# Editing a nanobody against a DUF1844 domain-containing protein

The target was a DUF1844 domain-containing protein from an Armatimonadota bacterium: MDRTEQGPLQVHDVIALMLDQMAGIAWQKLGLHPDPITGTTHADLAQAKVAIDLCAHLAGLIHPRLDPADQRQIDNLLNDLRANYMQRT

The starting nanobody, numbered sequentially along its chain, was: QVQLVETGGGLVQAGGSLRLSCAASGRSIDDYGMAWFRQAPGTEREFVALITRSKIRLYADSVKGRFVISRDNDKNMAYLQMNSLKSEDTAIYYCGAIDPNKLDGFRSPSGYDYWGQGTQVTVSS

The two are predicted to dock like this:
Amino acid sequence: MDRTEQGPLQVHDVIALMLDQMAGIAWQKLGLHPDPITGTTHADLAQAKVAIDLCAHLAGLIHPRLDPADQRQIDNLLNDLRANYMQRT
Amino acid sequence: QVQLVETGGGLVQAGGSLRLSCAASGRSIDDYGMAWFRQAPGTEREFVALITRSKIRLYADSVKGRFVISRDNDKNMAYLQMNSLKSEDTAIYYCGAIDPNKLDGFRSPSGYDYWGQGTQVTVSS
Repeated sequence: MDRTEQGPLQVHDVIALMLDQMAGIAWQKLGLHPDPITGTTHADLAQAKVAIDLCAHLAGLIHPRLDPADQRQIDNLLNDLRANYMQRT
Repeated sequence: QVQLVETGGGLVQAGGSLRLSCAASGRSIDDYGMAWFRQAPGTEREFVALITRSKIRLYADSVKGRFVISRDNDKNMAYLQMNSLKSEDTAIYYCGAIDPNKLDGFRSPSGYDYWGQGTQVTVSS
């Protein structure tokens, strides 16, 4: 086993990856990306809201640890998700 | 099938900057996380930076604050801006593409499906 110069897995890195995955799900539930099981698009706004709310929570956990450019990128992601949700409700 | 080609390596003095480019062909990088790794002689290939599809960026501690990863999906390119270079940054730099569903392995070379052939970066004092 040797991850010598890499160090152990960091929780905030995992949270960042969870945010990325949940954002992907949010786009799918908004009907803007294909569902990975069916291969087709279909909106389910109740599930989209759950995914977006979790994205916002995960973003809050990592946001203070990020430099300003990364903070802006995450803010833009959340704003885009929220805007698309509101447009469809 | 994705082919990756790195460019932009070279010789630079300590404190200097370089920008590496990773040109992809075959498929759009839209579907992948893009990363840079590096390998110095006598070492294993080590993680440098990752940018996800949602443009979340993660860095190795040794480069945080000095390197910036980015992507331009319209041009099918990924980039590594390297600033404040040090002699310990000397290595062959490799671009990699990873399936977003395998991102838990992002620090390990074995998690990546596609690699470029590398570009040499040499930092002199």

All structures and binding effects described here were computed, not measured.

## CDR2 and CDR3 around target D20 and D13

The first candidate carried S54Q in the binder's CDR2. With this edit applied, predicted binding to the target was enhanced. Serine had hydrogen-bonded to target D20. Glutamine kept a backbone hydrogen bond there, rested against target D20 and A23, and formed a hydrogen bond with target W27. Its greater length probably brought a polar group within reach of a partner too distant for serine. This design became the reference, the running best on which further edits were made.

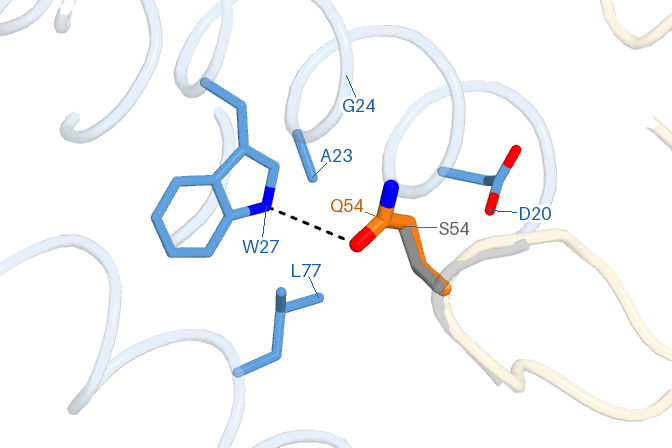
S54Q is shown with the old side chain in gray, the new one in orange, and target D20, A23, G24, W27 and L77 in blue. These views use one predicted model apiece and draw its polar contacts as dashes; only those that persist from model to model count as bonds in the text.

I56V in CDR2, compared with the reference, was predicted to reduce affinity. Isoleucine had lain against target A16, L19 and D20, whereas valine, one carbon smaller, no longer reached L19. That carbon seemed to help cover a hydrophobic patch on the helix, and I56 stayed.

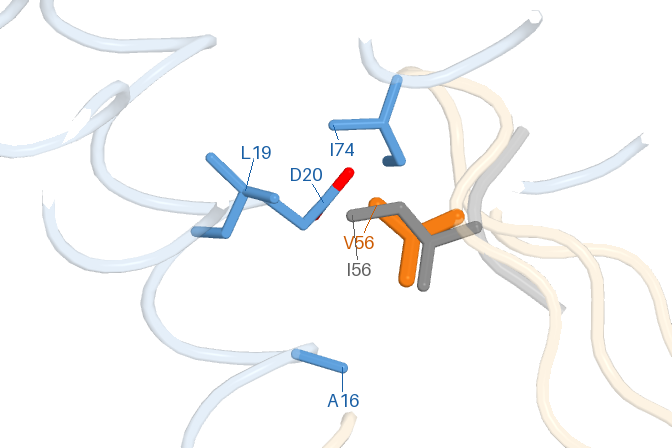
I56V is shown with target A16, L19, D20 and I74.

The next candidate paired R53Y in CDR2 with R107H in CDR3, and I called it neutral for predicted binding. Position 53 only grazed target D20 with either residue. R107 had made a salt bridge to target D13 and lain against target Q6 with a backbone hydrogen bond, while histidine merely brushed Q6. New contacts from binder Q54 to target Q73 and binder F106 to target L9 may have compensated. Neither edit was kept.

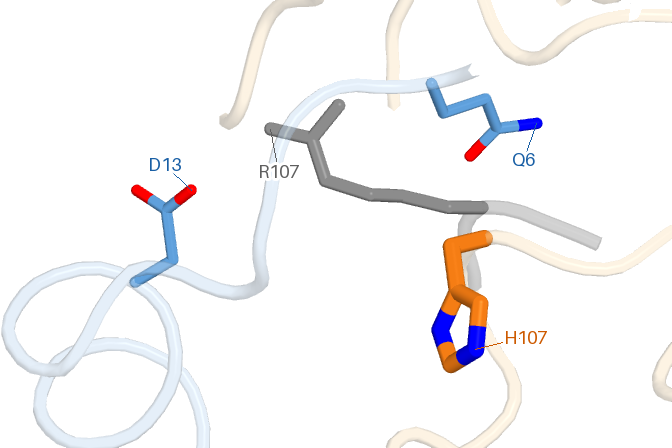
R107H is shown with target Q6 and D13.

With T52F in CDR2 and F106I in CDR3 applied, modelled binding was maintained. F52 exchanged threonine's hydrogen bond to target D20 for broader contact across A16, L17 and D20, while I106 kept target D13 but lost L17. The pose shifted: binder R53 gained a salt bridge to target D20, and binder L58 lost target L17. Gains and losses may have cancelled, but the effects of the edits could not be separated. The reference was unchanged.

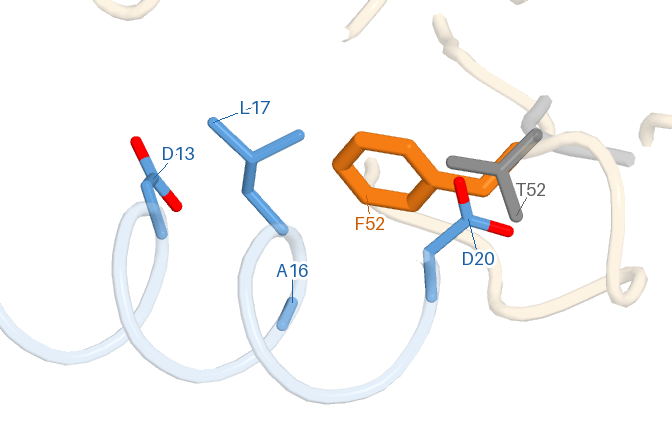
T52F is shown with target D13, A16, L17 and D20.

L58V in CDR2 was predicted to reduce affinity relative to the reference. Leucine had spanned target D13 and L17, a helical turn apart, but the shorter valine reached only D13. The lost hydrophobic contact apparently outweighed a new salt bridge between binder framework residue E44 and target R3. The edit was dropped.

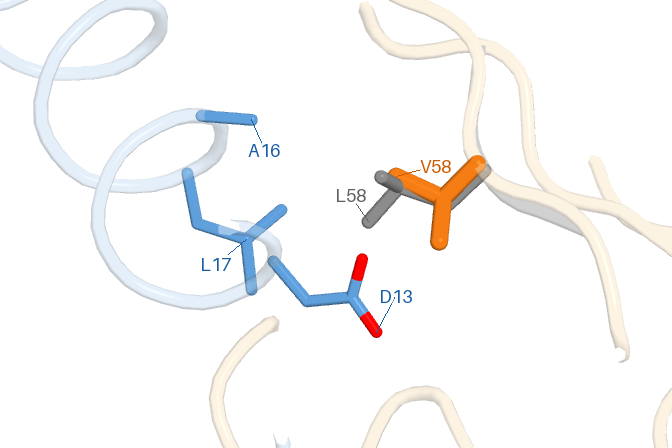
L58V is shown with target D13, A16 and L17.

## The target's N-terminal loop and the helices facing CDR2

I called S108Y in CDR3 neutral for predicted binding. Serine had only skimmed target Q6, in the N-terminal loop, and the larger tyrosine settled against it. Binder Q54 also gained a backbone hydrogen bond to target Q73, while binder R107 lost its salt bridge to target D13. This looked like an even trade, and S108 stayed.

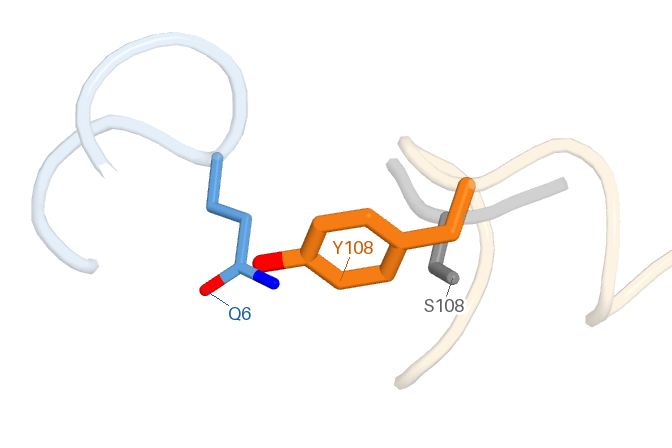
S108Y is shown with target Q6.

With Q54L and I56V applied together in CDR2, predicted binding was greatly reduced. In the reference, these positions had covered target A16, L19, D20 and A23 and supplied the hydrogen bond to W27. The edited nanobody could not be placed reliably on the target, so there were no new contacts to explain the result. I56V alone had done less harm, which suggested that Q54L contributed. Both edits were discarded.

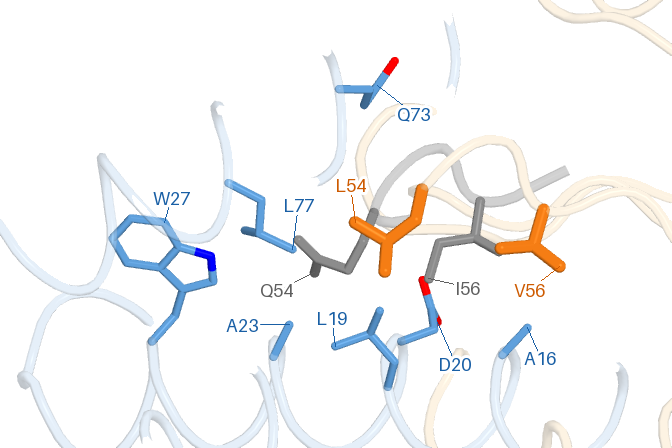
Q54L and I56V are shown with target A16, L19, D20, A23 and W27.

P109K in CDR3, compared with the reference, was predicted to preserve affinity. Neither proline nor lysine made lasting contact with the target, so the added positive charge seemed to find no partner. The backbone hydrogen bond from binder Q54 to target Q73 appeared again without evident benefit, and the reference stood.

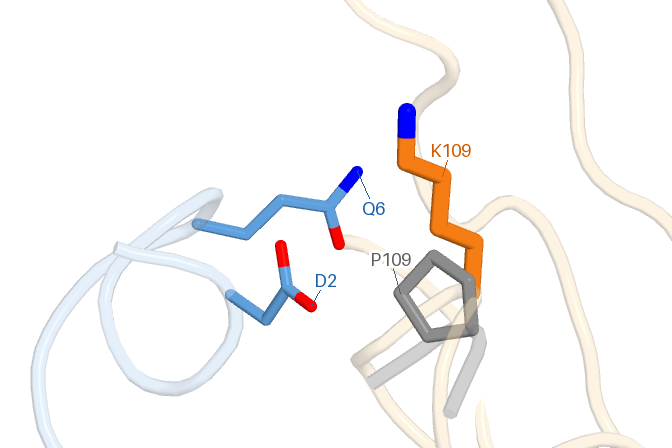
P109K is shown with target D2 and Q6.

I called the pairing of R57K in CDR2 with R107H in CDR3 neutral for modelled binding. Lysine kept the salt bridge that R57 had made to target D70, suggesting that either positive side chain could serve. H107 again lost the salt bridge to target D13 and most of the contact with Q6, while binder I56 picked up target I74. Neither edit was carried forward.

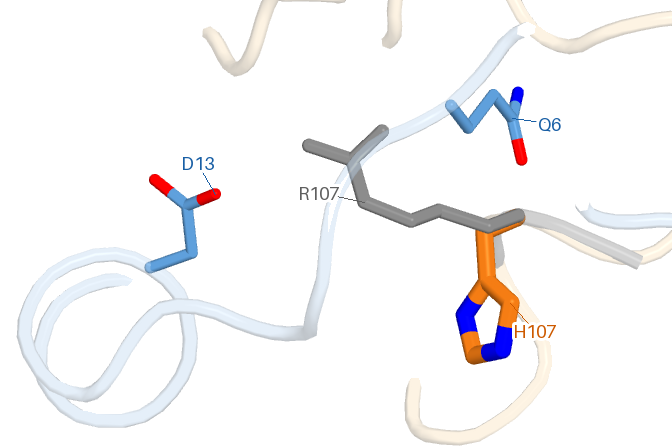
R107H is shown beside target Q6 and D13.

With R57I applied in CDR2, predicted binding was reduced. Isoleucine, shorter and uncharged, could not form the salt bridge to target D70 and scarcely reached that residue. Alongside the tolerated lysine, this suggested that position 57 needed a positive charge at the end of a long side chain. R57 stayed.

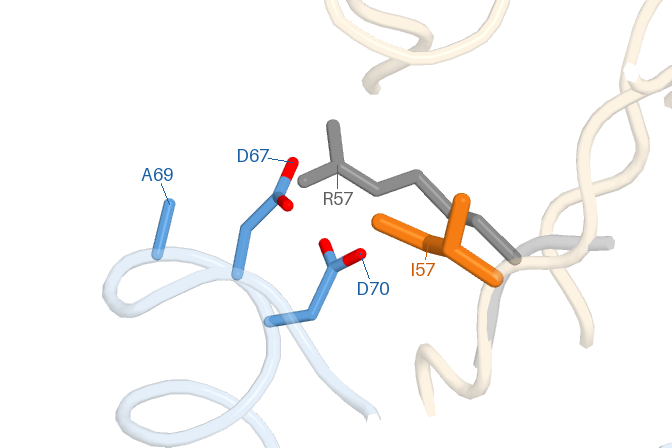
R57I is shown with target D67, A69 and D70.

S108V in CDR3 was predicted to preserve the affinity of the reference. Serine's glancing contact with target Q6 disappeared, and valine found nothing in its place. Since tyrosine had increased that contact with the same outcome, position 108 seemed to contribute little. The edit was not kept.

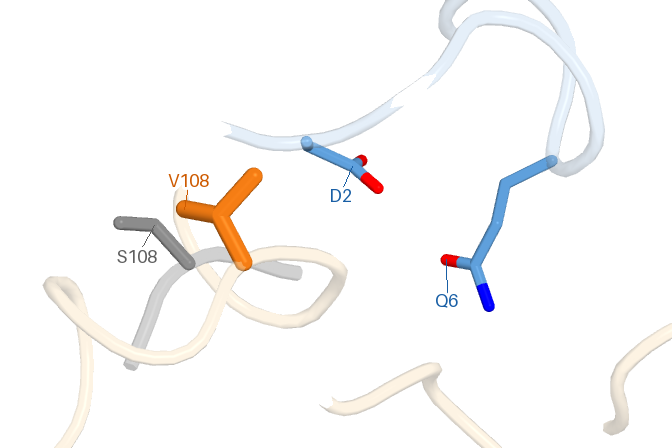
S108V is shown with target D2 and Q6.

## The helical face from target D13 to W27

I called L58A in CDR2 a loser for predicted binding. Alanine's methyl group held neither target D13 nor L17, both of which leucine had covered. Binder L103 also lost target L17 and binder K55 lost target Q73, although binder R53 gained a backbone hydrogen bond to target D20. As with valine, the side chain was probably too short to bridge the gap to L17, and L58 stayed.

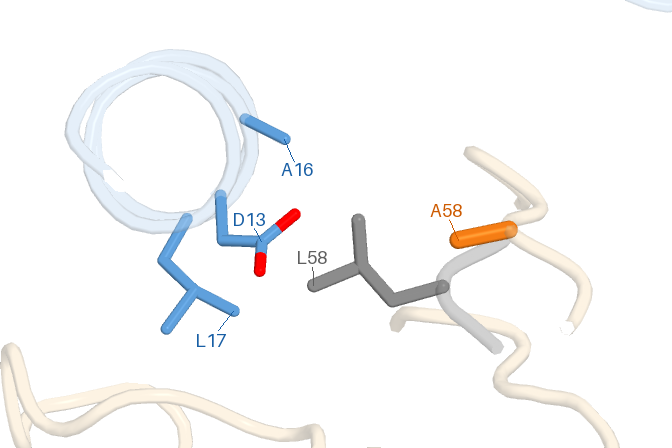
L58A is shown with target D13, A16 and L17.

With F106Y applied in CDR3, modelled binding was enhanced. Phenylalanine had leaned on target D13 and L17, and tyrosine kept only L17. Binder Q54 gained its backbone hydrogen bond to target Q73, but that bond had also appeared in neutral candidates, so the contacts did not clearly explain the improvement. The reference now carried S54Q and F106Y.

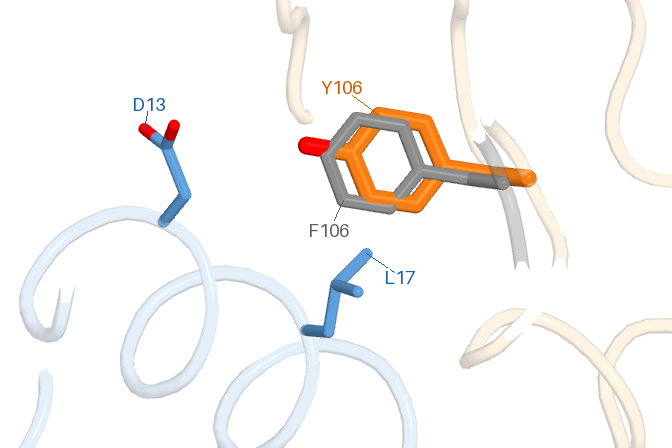
F106Y is shown with target D13 and L17.

L50F in CDR2, compared with this new reference, was predicted to reduce affinity. Leucine had been at the edge of contact with target L17, and phenylalanine pressed against it. Binder R53 gained a salt bridge to target D20, and binder Y106 a hydrogen bond to target D13. These added contacts did not account for the loss, though the bulky ring may have crowded its neighbors. The edit was dropped.

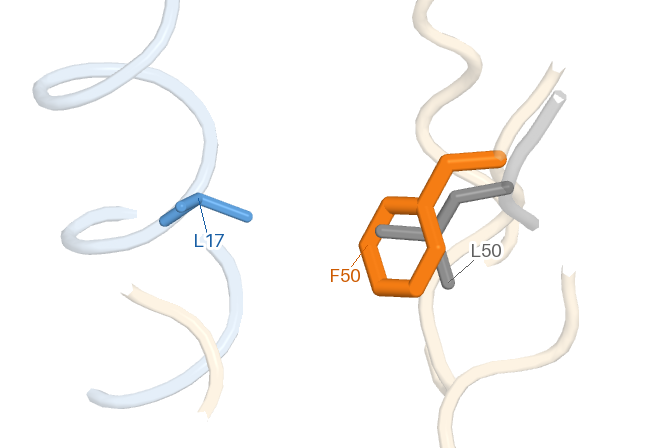
L50F is shown with target L17.

I called Q54L, alone this time, a loser for predicted binding by a wide margin. Leucine still lay against target D20 and A23 and kept the backbone hydrogen bond to target Q73. However, the hydrogen bond to target W27 and the backbone bond to D20 were gone. Similar bulk without the amide was apparently not enough at this CDR2 position, and Q54 stayed.

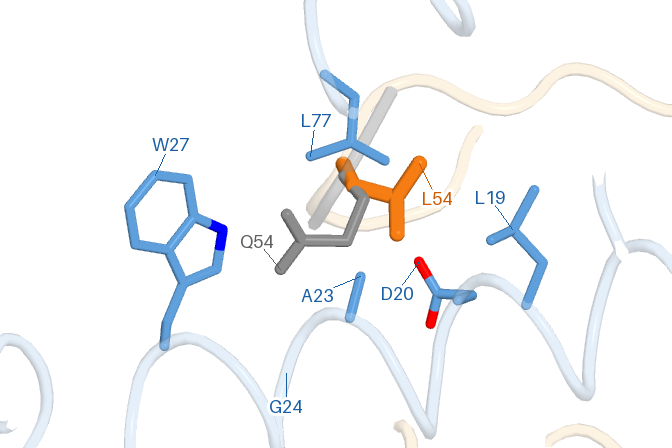
Q54L is shown with target L19, D20, A23, G24 and W27.

With L50I applied in CDR2, predicted binding was maintained. The faint contact with target L17 vanished at no apparent cost. Position 50 therefore seemed to tolerate an aliphatic residue of leucine's size better than an aromatic ring, without needing to reach the target. The reference was unchanged.

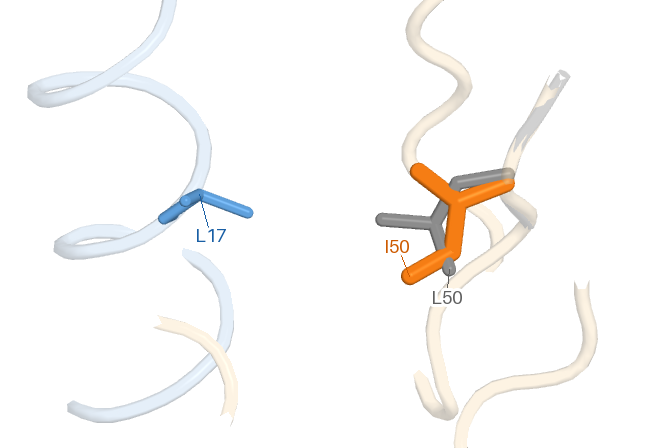
L50I is shown with target L17.

D104F and G111A together in CDR3 were predicted to enhance affinity over the reference. Aspartate had made no stable contact, whereas phenylalanine lay across target V14, L17 and M18, a hydrophobic patch well suited to an aromatic ring. Position 111 had no lasting target contact with either residue. Binder I56 also gained target I74, and binder P100 formed a backbone hydrogen bond to target Q21. F104 offered a plausible explanation, but neither edit was tested alone, and A111 could have influenced the loop's shape. Both entered the reference.

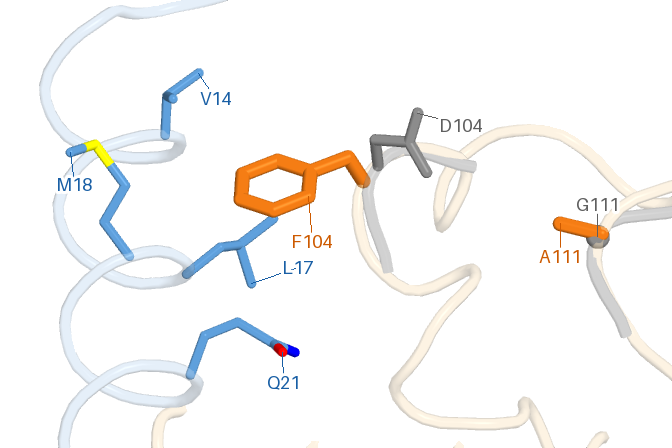
D104F and G111A are shown with target V14, L17, M18 and Q21.

I called L103V in CDR3 neutral for predicted binding. Valine retained leucine's contact with target L17 and added target Q21. Unlike at binder position 58, shortening the side chain did not break contact with L17, which may be why it was tolerated. The reference kept L103.

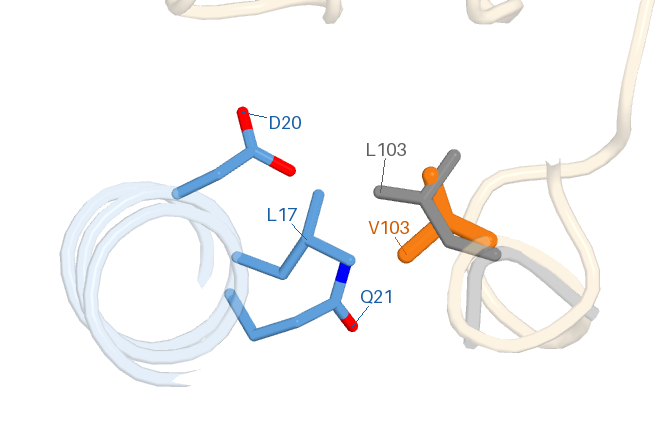
L103V is shown with target L17, D20 and Q21.

## The whole interface

The best design carried S54Q, D104F, F106Y and G111A. It was predicted to bind far better than the starting nanobody, and its interface was modelled with confidence.

Its sequence was: QVQLVETGGGLVQAGGSLRLSCAASGRSIDDYGMAWFRQAPGTEREFVALITRQKIRLYADSVKGRFVISRDNDKNMAYLQMNSLKSEDTAIYYCGAIDPNKLFGYRSPSAYDYWGQGTQVTVSS

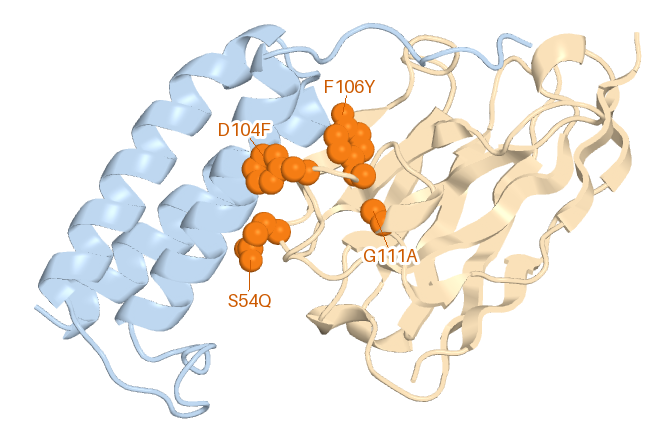
The final complex is shown with the target in pale blue, the binder in pale orange, and the side chains that differ from the start as orange spheres.

The predictions favored a binder that covered the hydrophobic helix surface around target L17. In the final model, binder L58, L103, F104 and Y106 all converged on that residue, and F104 extended the coverage to target V14 and M18, although its benefit was only seen together with A111. Position 58 needed leucine's reach, position 103 accepted leucine or valine, and position 106 did better with tyrosine than with phenylalanine. Isoleucine suited position 56, where it met target A16, L19, D20 and I74.

Around that surface, the predictions favored polar side chains long enough to meet their partners: glutamine at binder position 54 for target W27, and arginine or lysine at position 57 for target D70. Binder T52 hydrogen-bonded to target D20 but was replaceable in a paired edit. The substitutions tried at binder positions 107 to 109, near the target's N-terminal loop, made little difference.

The predictions argued against shortening binder I56 or L58, putting a hydrophobic residue in place of Q54 or R57, and enlarging L50 to phenylalanine, even though that ring added contact with the target.